The target is a thiol-disulfide oxidoreductase from Pseudonocardiales.

Target sequence: MPNRMNLTAGTLVFDGDCGFCMRALGWLRVLDRDSRITTVPAQRPGAAELVDATVPECAASVRWKGADGTTAAGAEAANAALAVALGTELPVRLYRRTRTIQEAVYDWVSRHRGRLPGLTPWCRRYPGDCGRVD

Starting minibinder, 89 residues: DLDEEKRELEARFGGNFFAIFSYISREAGVSPFQLLEALEELAVIEDREEYEAKAEEIIRELRERYGRSLDERAMRVFFRWFRDRRERR

The two are predicted to dock like this:
């Protein structure tokens, strides 16, 4: 049966204190040529509600909510965001066939993200967006 | 005029990001990796004034690395194009 994702928009909640996550965010924004994706740091008050999650859940992994109300976390969220950025369901279809591998890679990256090359974290660049006084 | 050159660049390649990226990488003399890294830094800057300041900082750093082989004008045209692409929605 066909699954038709709504690829027109979505919200991605990411770790605003993570430099590597900032690098990944930059790559996503390069690909998101039609600006379909709203990106929000998990540290912004109310961010978790935007993706139907809790604050601890957003701290544990990246979170996504698409325009169709579909939610995802981790590697699934990354592929959903990529699908919207590129305008195709292909990343999600490939994810479904490689779920175990991709989630294992995501978990490894997440555990080691402090050692991976990154950019200035969002909350350091924009402290007010994370409820901080600069 | 950067805006005219930006429009000519977009028209030449039909707005195709990869075609423009490849062209600029070769024309400006900047490796694709360095160019992508620059775009990743710029992609997360929402304020226009901050964007332009960072773009000039990146060009200055690239000049130090590539010297006279760097086509700074091509870089400025490309970064203006990239800024305006993100603002379409």

All structures and binding effects described here are computed, and none has been measured.

## Mutant 1: Phe82Leu

Phe82, in the binder's fifth helix, rests against the target's Val30. Replacing it with leucine reduces predicted binding, and the mutant has no reliable placement on the target. The smaller side chain may cover Val30 less well than the ring does, but that is only a guess. Phe82 stays.

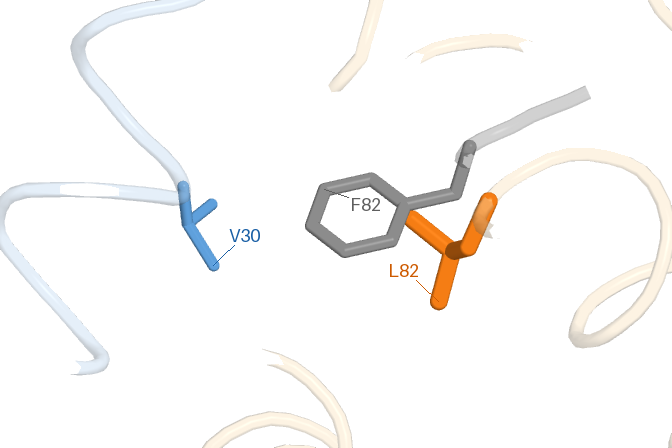
Phe82Leu beside target Val30, with the old side chain in gray, the new one in orange and the target in blue. Here and below, any dashes link polar atoms that lie close in one sampled model; a bond that most other predictions lack is treated as absent in the text.

## Mutant 2: Val44Tyr

Val44 sits in a binder loop, where it touches target Met22 and Leu25 and makes a backbone hydrogen bond to target Tyr126. With tyrosine here, the modelled interaction gets weaker. The complex is too uncertain for its contacts to explain why, and the starting design remains the best so far.

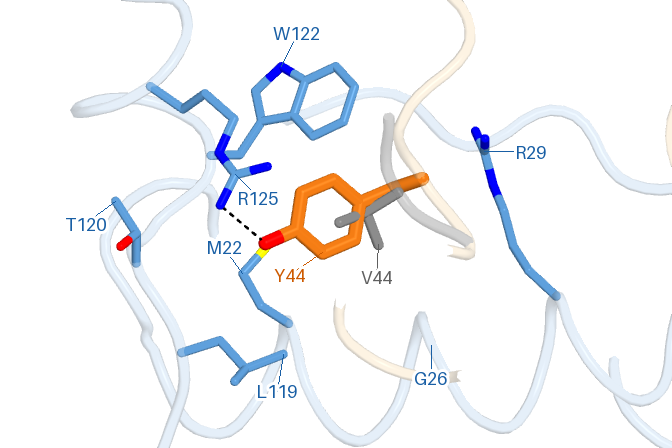
Val44Tyr with nearby target residues, including Met22, Arg29 and Trp122.

## Mutant 3: Glu40Arg

In the binder's third helix, Glu40 lies against target Trp27 and hydrogen-bonds to it. Switching to arginine improves predicted binding.

Arg40 lies along target Arg23, Gly26 and Trp27. Binder Leu36 also reaches Trp27, while binder Phe17 shifts from target Val30 to Arg33. The broader packing seems to outweigh the cost of placing a positive charge near Arg23. This becomes the best design so far.

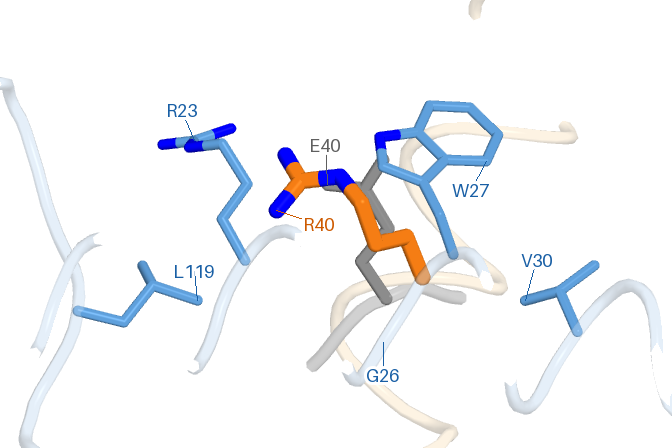
Glu40Arg among target Arg23, Gly26, Trp27, Val30 and Leu119.

## Mutant 4: Phe18Trp + Arg40Gly

Phe18, in the binder's second helix, has no consistent target contact and becomes tryptophan. Arg40, which lies along target Arg23, Gly26 and Trp27, becomes glycine. The modelled interaction gets much stronger.

Trp18 reaches target Leu31, while Gly40 only grazes the surface. Binder Glu37 gains a hydrogen bond to target Trp27, which binder Leu36 no longer touches, and binder Phe17 and Glu41 meet target Val30 and Leu119, respectively. The larger ring may add hydrophobic contact, and losing the arginine may relieve repulsion from Arg23. Their contributions cannot be separated, and both mutations are carried forward.

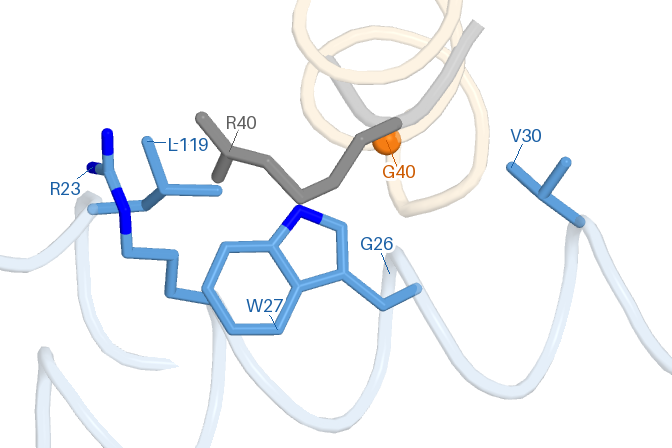
Arg40Gly facing target Arg23, Gly26, Trp27, Val30 and Leu119.

## Mutant 5: Leu36Asp + Val44Tyr

Leu36, in the binder's third helix, touches target Val30, and Val44 touches target Met22 and Leu25. When they become aspartate and tyrosine, predicted binding is greatly reduced.

No dependable arrangement of the complex emerges. A charge against hydrophobic Val30 is probably costly, but Val44Tyr is already unfavorable in the starting design, so the aspartate cannot take all the blame. Neither is kept.

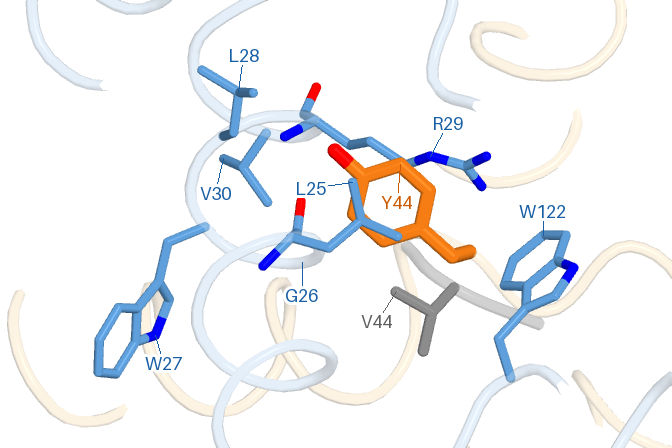
Val44Tyr, with the mutant laid onto the earlier design's pose, near target Leu25, Arg29 and Trp122.

## Mutant 6: Gly40Met + Trp81Phe

Methionine replaces binder Gly40, which skims target Gly26, Trp27, Val30 and Leu119. Phenylalanine replaces Trp81, a fifth-helix residue with no lasting target contact. Predicted binding is essentially unchanged.

Met40 settles against target Arg23, Gly26 and Trp27, and Phe81 finds no steady partner. Binder Leu36 regains Trp27, but the contacts that binder Phe17, Glu37 and Glu41 picked up in mutant 4 disappear. Gains and losses may cancel, and the pair is set aside.

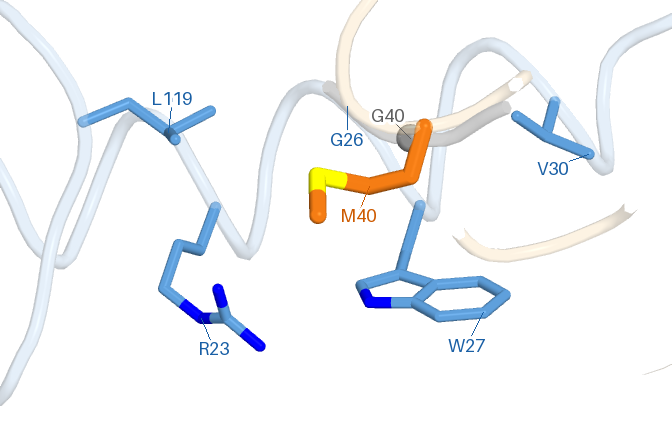
Gly40Met with target Arg23, Gly26, Trp27, Val30 and Leu119.

## Mutant 7: Glu37Leu + Gly40Gln

Binder Glu37 forms a salt bridge with target Arg23 and a hydrogen bond with Trp27, while Gly40, a helical turn away, brushes the target. Changing them to leucine and glutamine leaves the modelled interaction about as strong as before.

Both new side chains lean on target Trp27, and Gln40 also meets Gly26. Farther off, binder Arg85 gains a salt bridge to target Asp34. The new contacts appear to compensate for the lost polar ones without surpassing them. Glu37 and Gly40 remain.

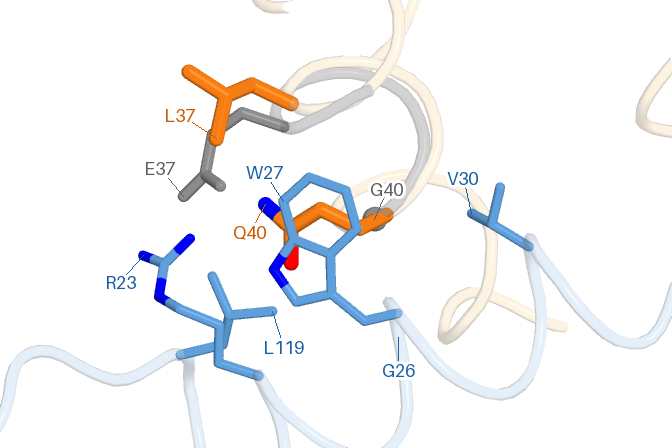
Glu37Leu + Gly40Gln around target Arg23, Gly26 and Trp27.

## Mutant 8: Val44Tyr

Tyrosine again replaces the binder valine that touches target Met22 and Leu25, now as a single mutation alongside Trp18 and Gly40. Predicted binding is reduced.

This time the contacts can be read. Tyr44 touches target Met22, Leu25, Gly26, Arg29 and Trp122 and hydrogen-bonds to Thr39. However, binder Glu46 loses its salt bridge with Arg29 and its contact with Trp122. Accommodating the ring and its polar hydroxyl may cost more than the new contacts repay. The mutation is dropped.

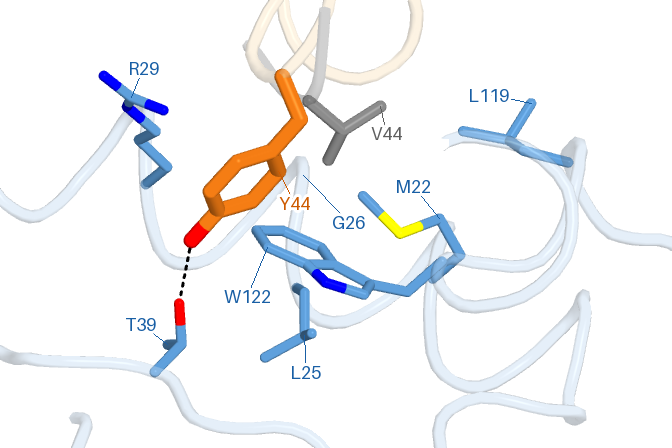
Val44Tyr among target Met22, Leu25, Arg29, Thr39 and Trp122.

## Mutant 9: Arg85Lys + Arg86Met

In the binder's fifth helix, Arg85 rests on target Arg33 and Arg86 sits near the like charge of target Arg29. With lysine and methionine in their places, the modelled interaction gets stronger.

Both new residues touch the target only lightly. Binder Arg89 gains a salt bridge to target Asp32, though it also approaches Arg29. Less positive charge facing the target's arginines is a plausible reason, but neither mutation is tested alone. Both join the best design so far.

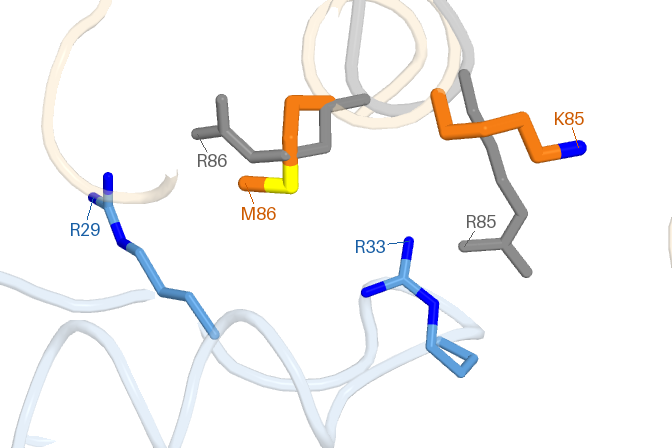
Arg85Lys + Arg86Met opposite target Arg29 and Arg33.

## Mutant 10: Val44Met + Ile45Tyr

Two binder loop neighbors change: Val44, against target Met22 and Leu25, becomes methionine, and Ile45, against target Arg125, becomes tyrosine. Predicted binding stays about the same.

Met44 extends its reach to target Gly26, Arg29 and Trp122, while Tyr45 keeps the Arg125 contact. Binder Glu50 trades its salt bridge with Arg125 for a hydrogen bond to target Tyr126, and binder Ala43 leaves Gly26. These shifts may offset the extra packing. Neither mutation is retained.

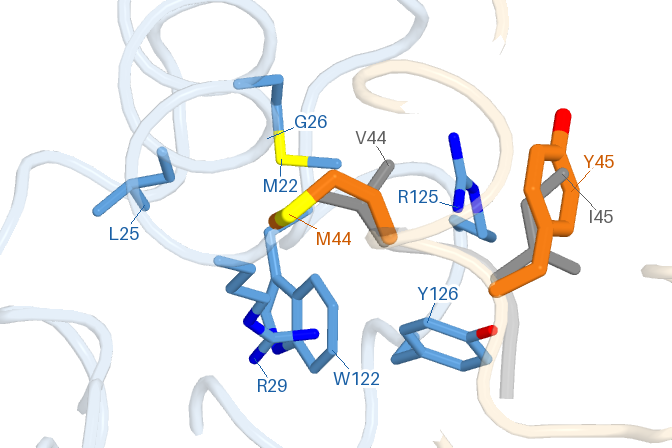
Val44Met + Ile45Tyr near target Met22, Leu25, Trp122, Arg125 and Tyr126.

## Mutant 11: Lys85Tyr

Binder Lys85 makes only glancing contact with target Arg33. Putting tyrosine there weakens the modelled interaction.

The ring engages Arg33 no more than lysine does. Meanwhile, binder Arg89 gives up its salt bridge with target Asp32 for contacts with target Arg33 and the backbone of Arg29. The cost may therefore be indirect. Lys85 stays.

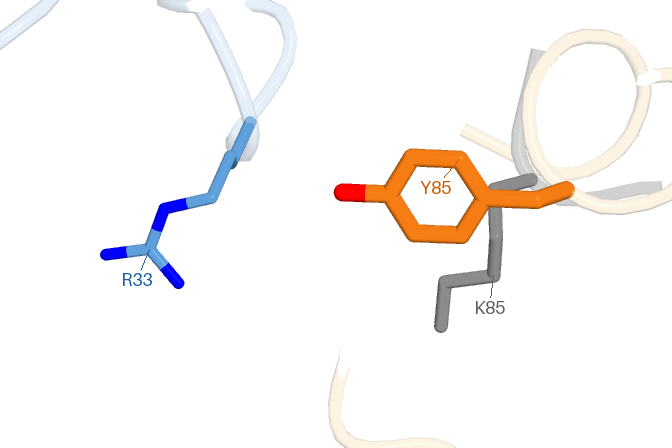
Lys85Tyr next to target Arg33.

## Mutant 12: Val44Trp

Binder Val44, still touching target Met22 and Leu25 with a backbone hydrogen bond to Tyr126, now becomes tryptophan. Predicted binding is improved.

Trp44 keeps Met22 and Leu25 and adds target Arg29 and Trp122, while binder Trp18 picks up target Arg33. The backbone bond is lost, as is binder Glu46's salt bridge to Arg29. Tyrosine loses that bridge too, and both tyrosine and methionine reach similar target residues, so the contacts alone do not explain the difference. Perhaps the broad indole covers this patch better without having to bury a hydroxyl. Trp44 is carried forward.

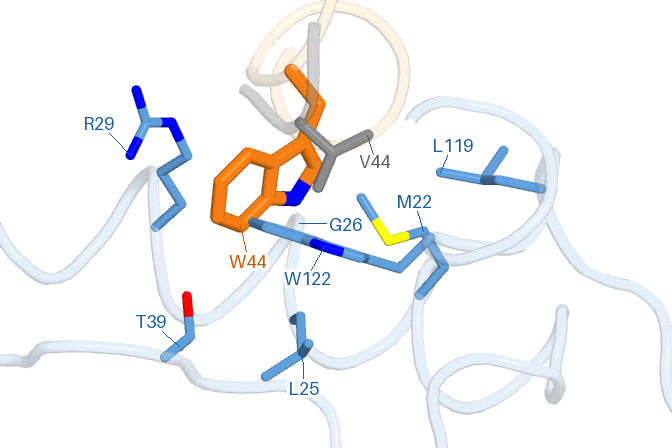
Val44Trp among target Met22, Leu25, Arg29, Thr39 and Trp122.

## Mutant 13: Ala43Asp

At the end of the binder's third helix, Ala43 touches target Arg29 and hydrogen-bonds to it through the backbone. Aspartate leaves predicted binding effectively unchanged.

Asp43 does form a salt bridge with Arg29, but binder Met86 loses contact with that arginine. A surface ion pair often does little more than repay the cost of shedding water, which may be the case here. Ala43 is kept.

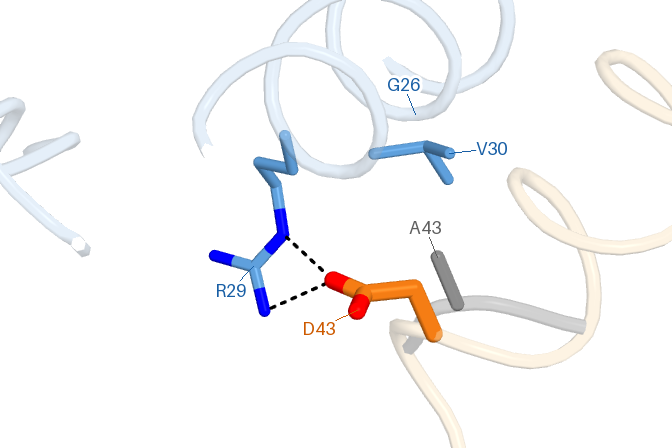
Ala43Asp beside target Gly26, Arg29 and Val30.

## Mutant 14: Ala43Asp + Arg89Tyr

The same mutation beside target Arg29 is paired with tyrosine at the binder's last residue. Arg89 touches target Arg29 and Ser35 and hydrogen-bonds to Ser35 and the backbone of Asp32. The modelled interaction gets much weaker.

The binder docks differently, with Asp43 at target Arg23 and Trp27, and Tyr89 at target Trp122 and Tyr126. Because Ala43Asp alone is neutral, suspicion falls on Arg89Tyr or the combination. Arg89's hydrogen bonds may help orient the binder. Both mutations are discarded.

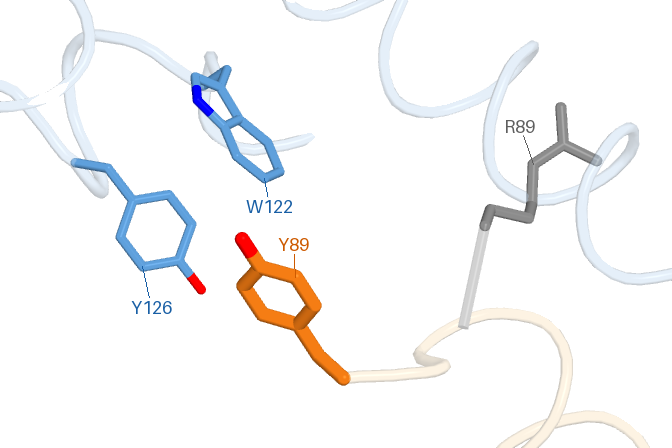
Arg89Tyr by target Trp122 and Tyr126, with the old binder laid onto the new pose.

## Mutant 15: Gly40Ser + Met86Trp

Serine replaces binder Gly40, which lightly touches the surface around target Gly26 and Trp27, and tryptophan replaces Met86, which rests on target Arg29. Predicted binding is sharply reduced.

Ser40 sits against Gly26 and Trp27, while Trp86 meets target Arg33 instead of Arg29. Larger residues than serine are tolerated at position 40 in earlier mutants, so the bulky tryptophan is the likelier cause, though the pairing leaves this open. Neither is adopted.

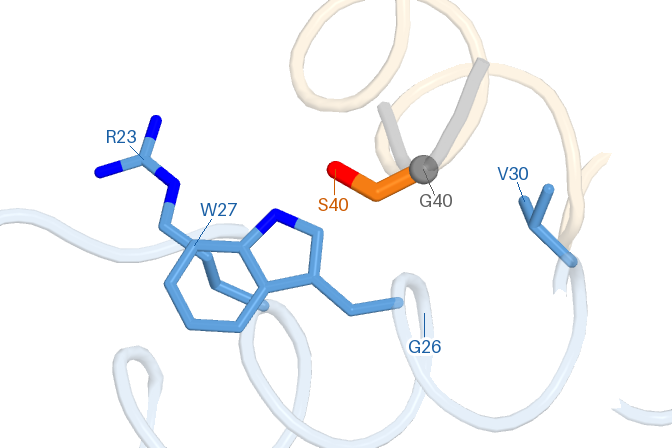
Gly40Ser facing target Arg23, Gly26, Trp27 and Val30.

## Mutant 16: Lys85Glu

This mutation reverses the charge of binder Lys85, at the fringe of target Arg33. The modelled interaction holds about steady.

Glu85 forms a salt bridge with Arg33, and binder Trp44 gains a hydrogen bond to the backbone of target Leu25. As with Asp43, competition from water may leave the new ion pair with little net value. The design keeps its lysine.

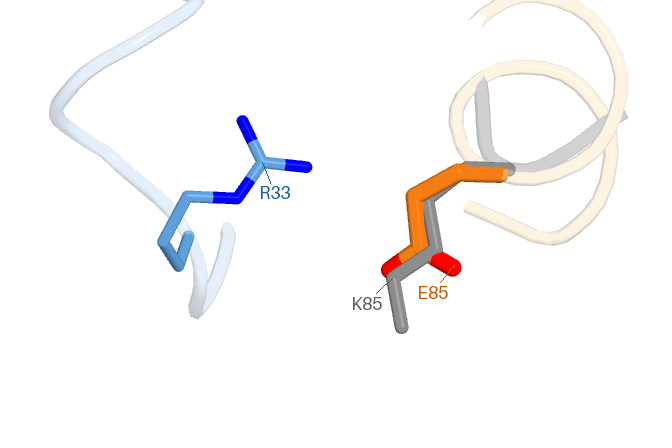
Lys85Glu next to target Arg33.

## Mutant 17: Glu37Lys + Gly40Arg

Binder Glu37, which pairs with target Arg23 and hydrogen-bonds to Trp27, becomes lysine. Gly40, just grazing that same target helix, becomes arginine. Predicted binding is reduced by a wide margin.

The binder takes a different orientation in which neither new residue holds a target contact. Arginine at 40 is favorable in mutant 3, where Glu37 is present. The likely problem is removing Arg23's acidic partner while adding two positive charges nearby. The pair is not kept.

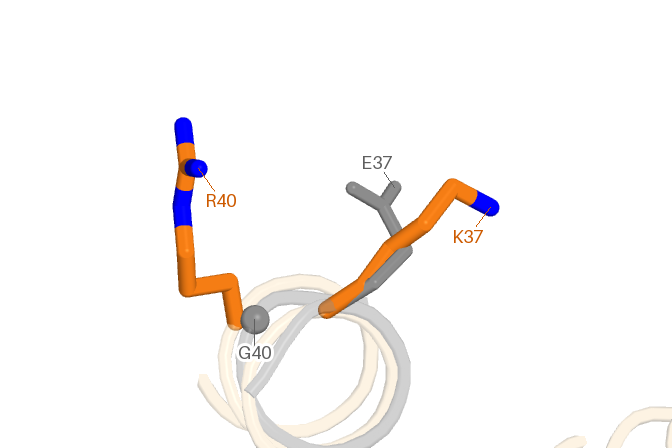
Glu37Lys + Gly40Arg, with the old binder laid onto the new pose and no target residue close enough to draw.

## What this target wants

The best design overall is mutant 12, which carries Phe18Trp + Glu40Gly + Val44Trp + Arg85Lys + Arg86Met. Its predicted binding is greatly improved over the start, and its interface is modelled with confidence.

Final sequence: DLDEEKRELEARFGGNFWAIFSYISREAGVSPFQLLEALGELAWIEDREEYEAKAEEIIRELRERYGRSLDERAMRVFFRWFRDKMERR

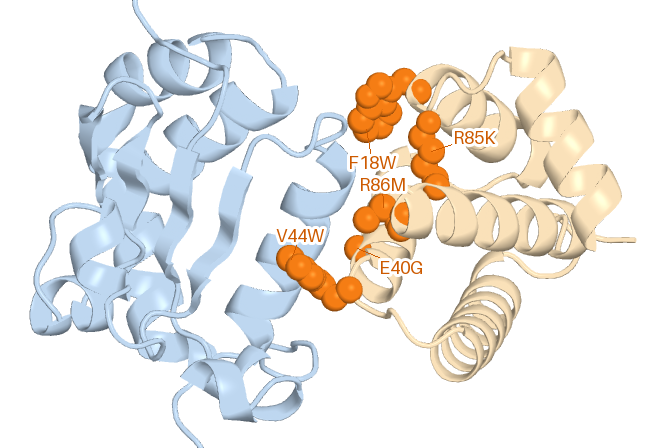
The final complex, with the target in pale blue, the binder in pale orange and side chains that differ from the start as orange spheres.

The predictions favor hydrophobic cover along the target helix running from Met22 to Leu31. At one end, binder Trp44 spans target Met22, Leu25, Arg29 and Trp122. Toward the other, binder Phe17, Leu36 and Leu39 gather around target Val30, and binder Trp18 reaches target Leu31 and Arg33. Size alone is not enough, since tyrosine at 44 fares worse than valine.

Around this core, the favored design has acidic residues at binder positions 37 and 50, paired with target Arg23 and Arg125. It places neutral Met86 against target Arg29, and Arg89 supplies hydrogen bonds to target Asp32 and Ser35. Binder position 40 needs no side chain, although methionine and glutamine are tolerated in the pairs tried. Extra salt bridges from binder positions 43 and 85 bring no predicted gain.

The predictions argue against tyrosine at binder positions 44 and 85 and against leucine at 82. With less certainty, because these come from double mutants, they also disfavor aspartate at 36, tryptophan at 86, tyrosine at 89, and positive charges at both 37 and 40 facing this arginine-rich surface.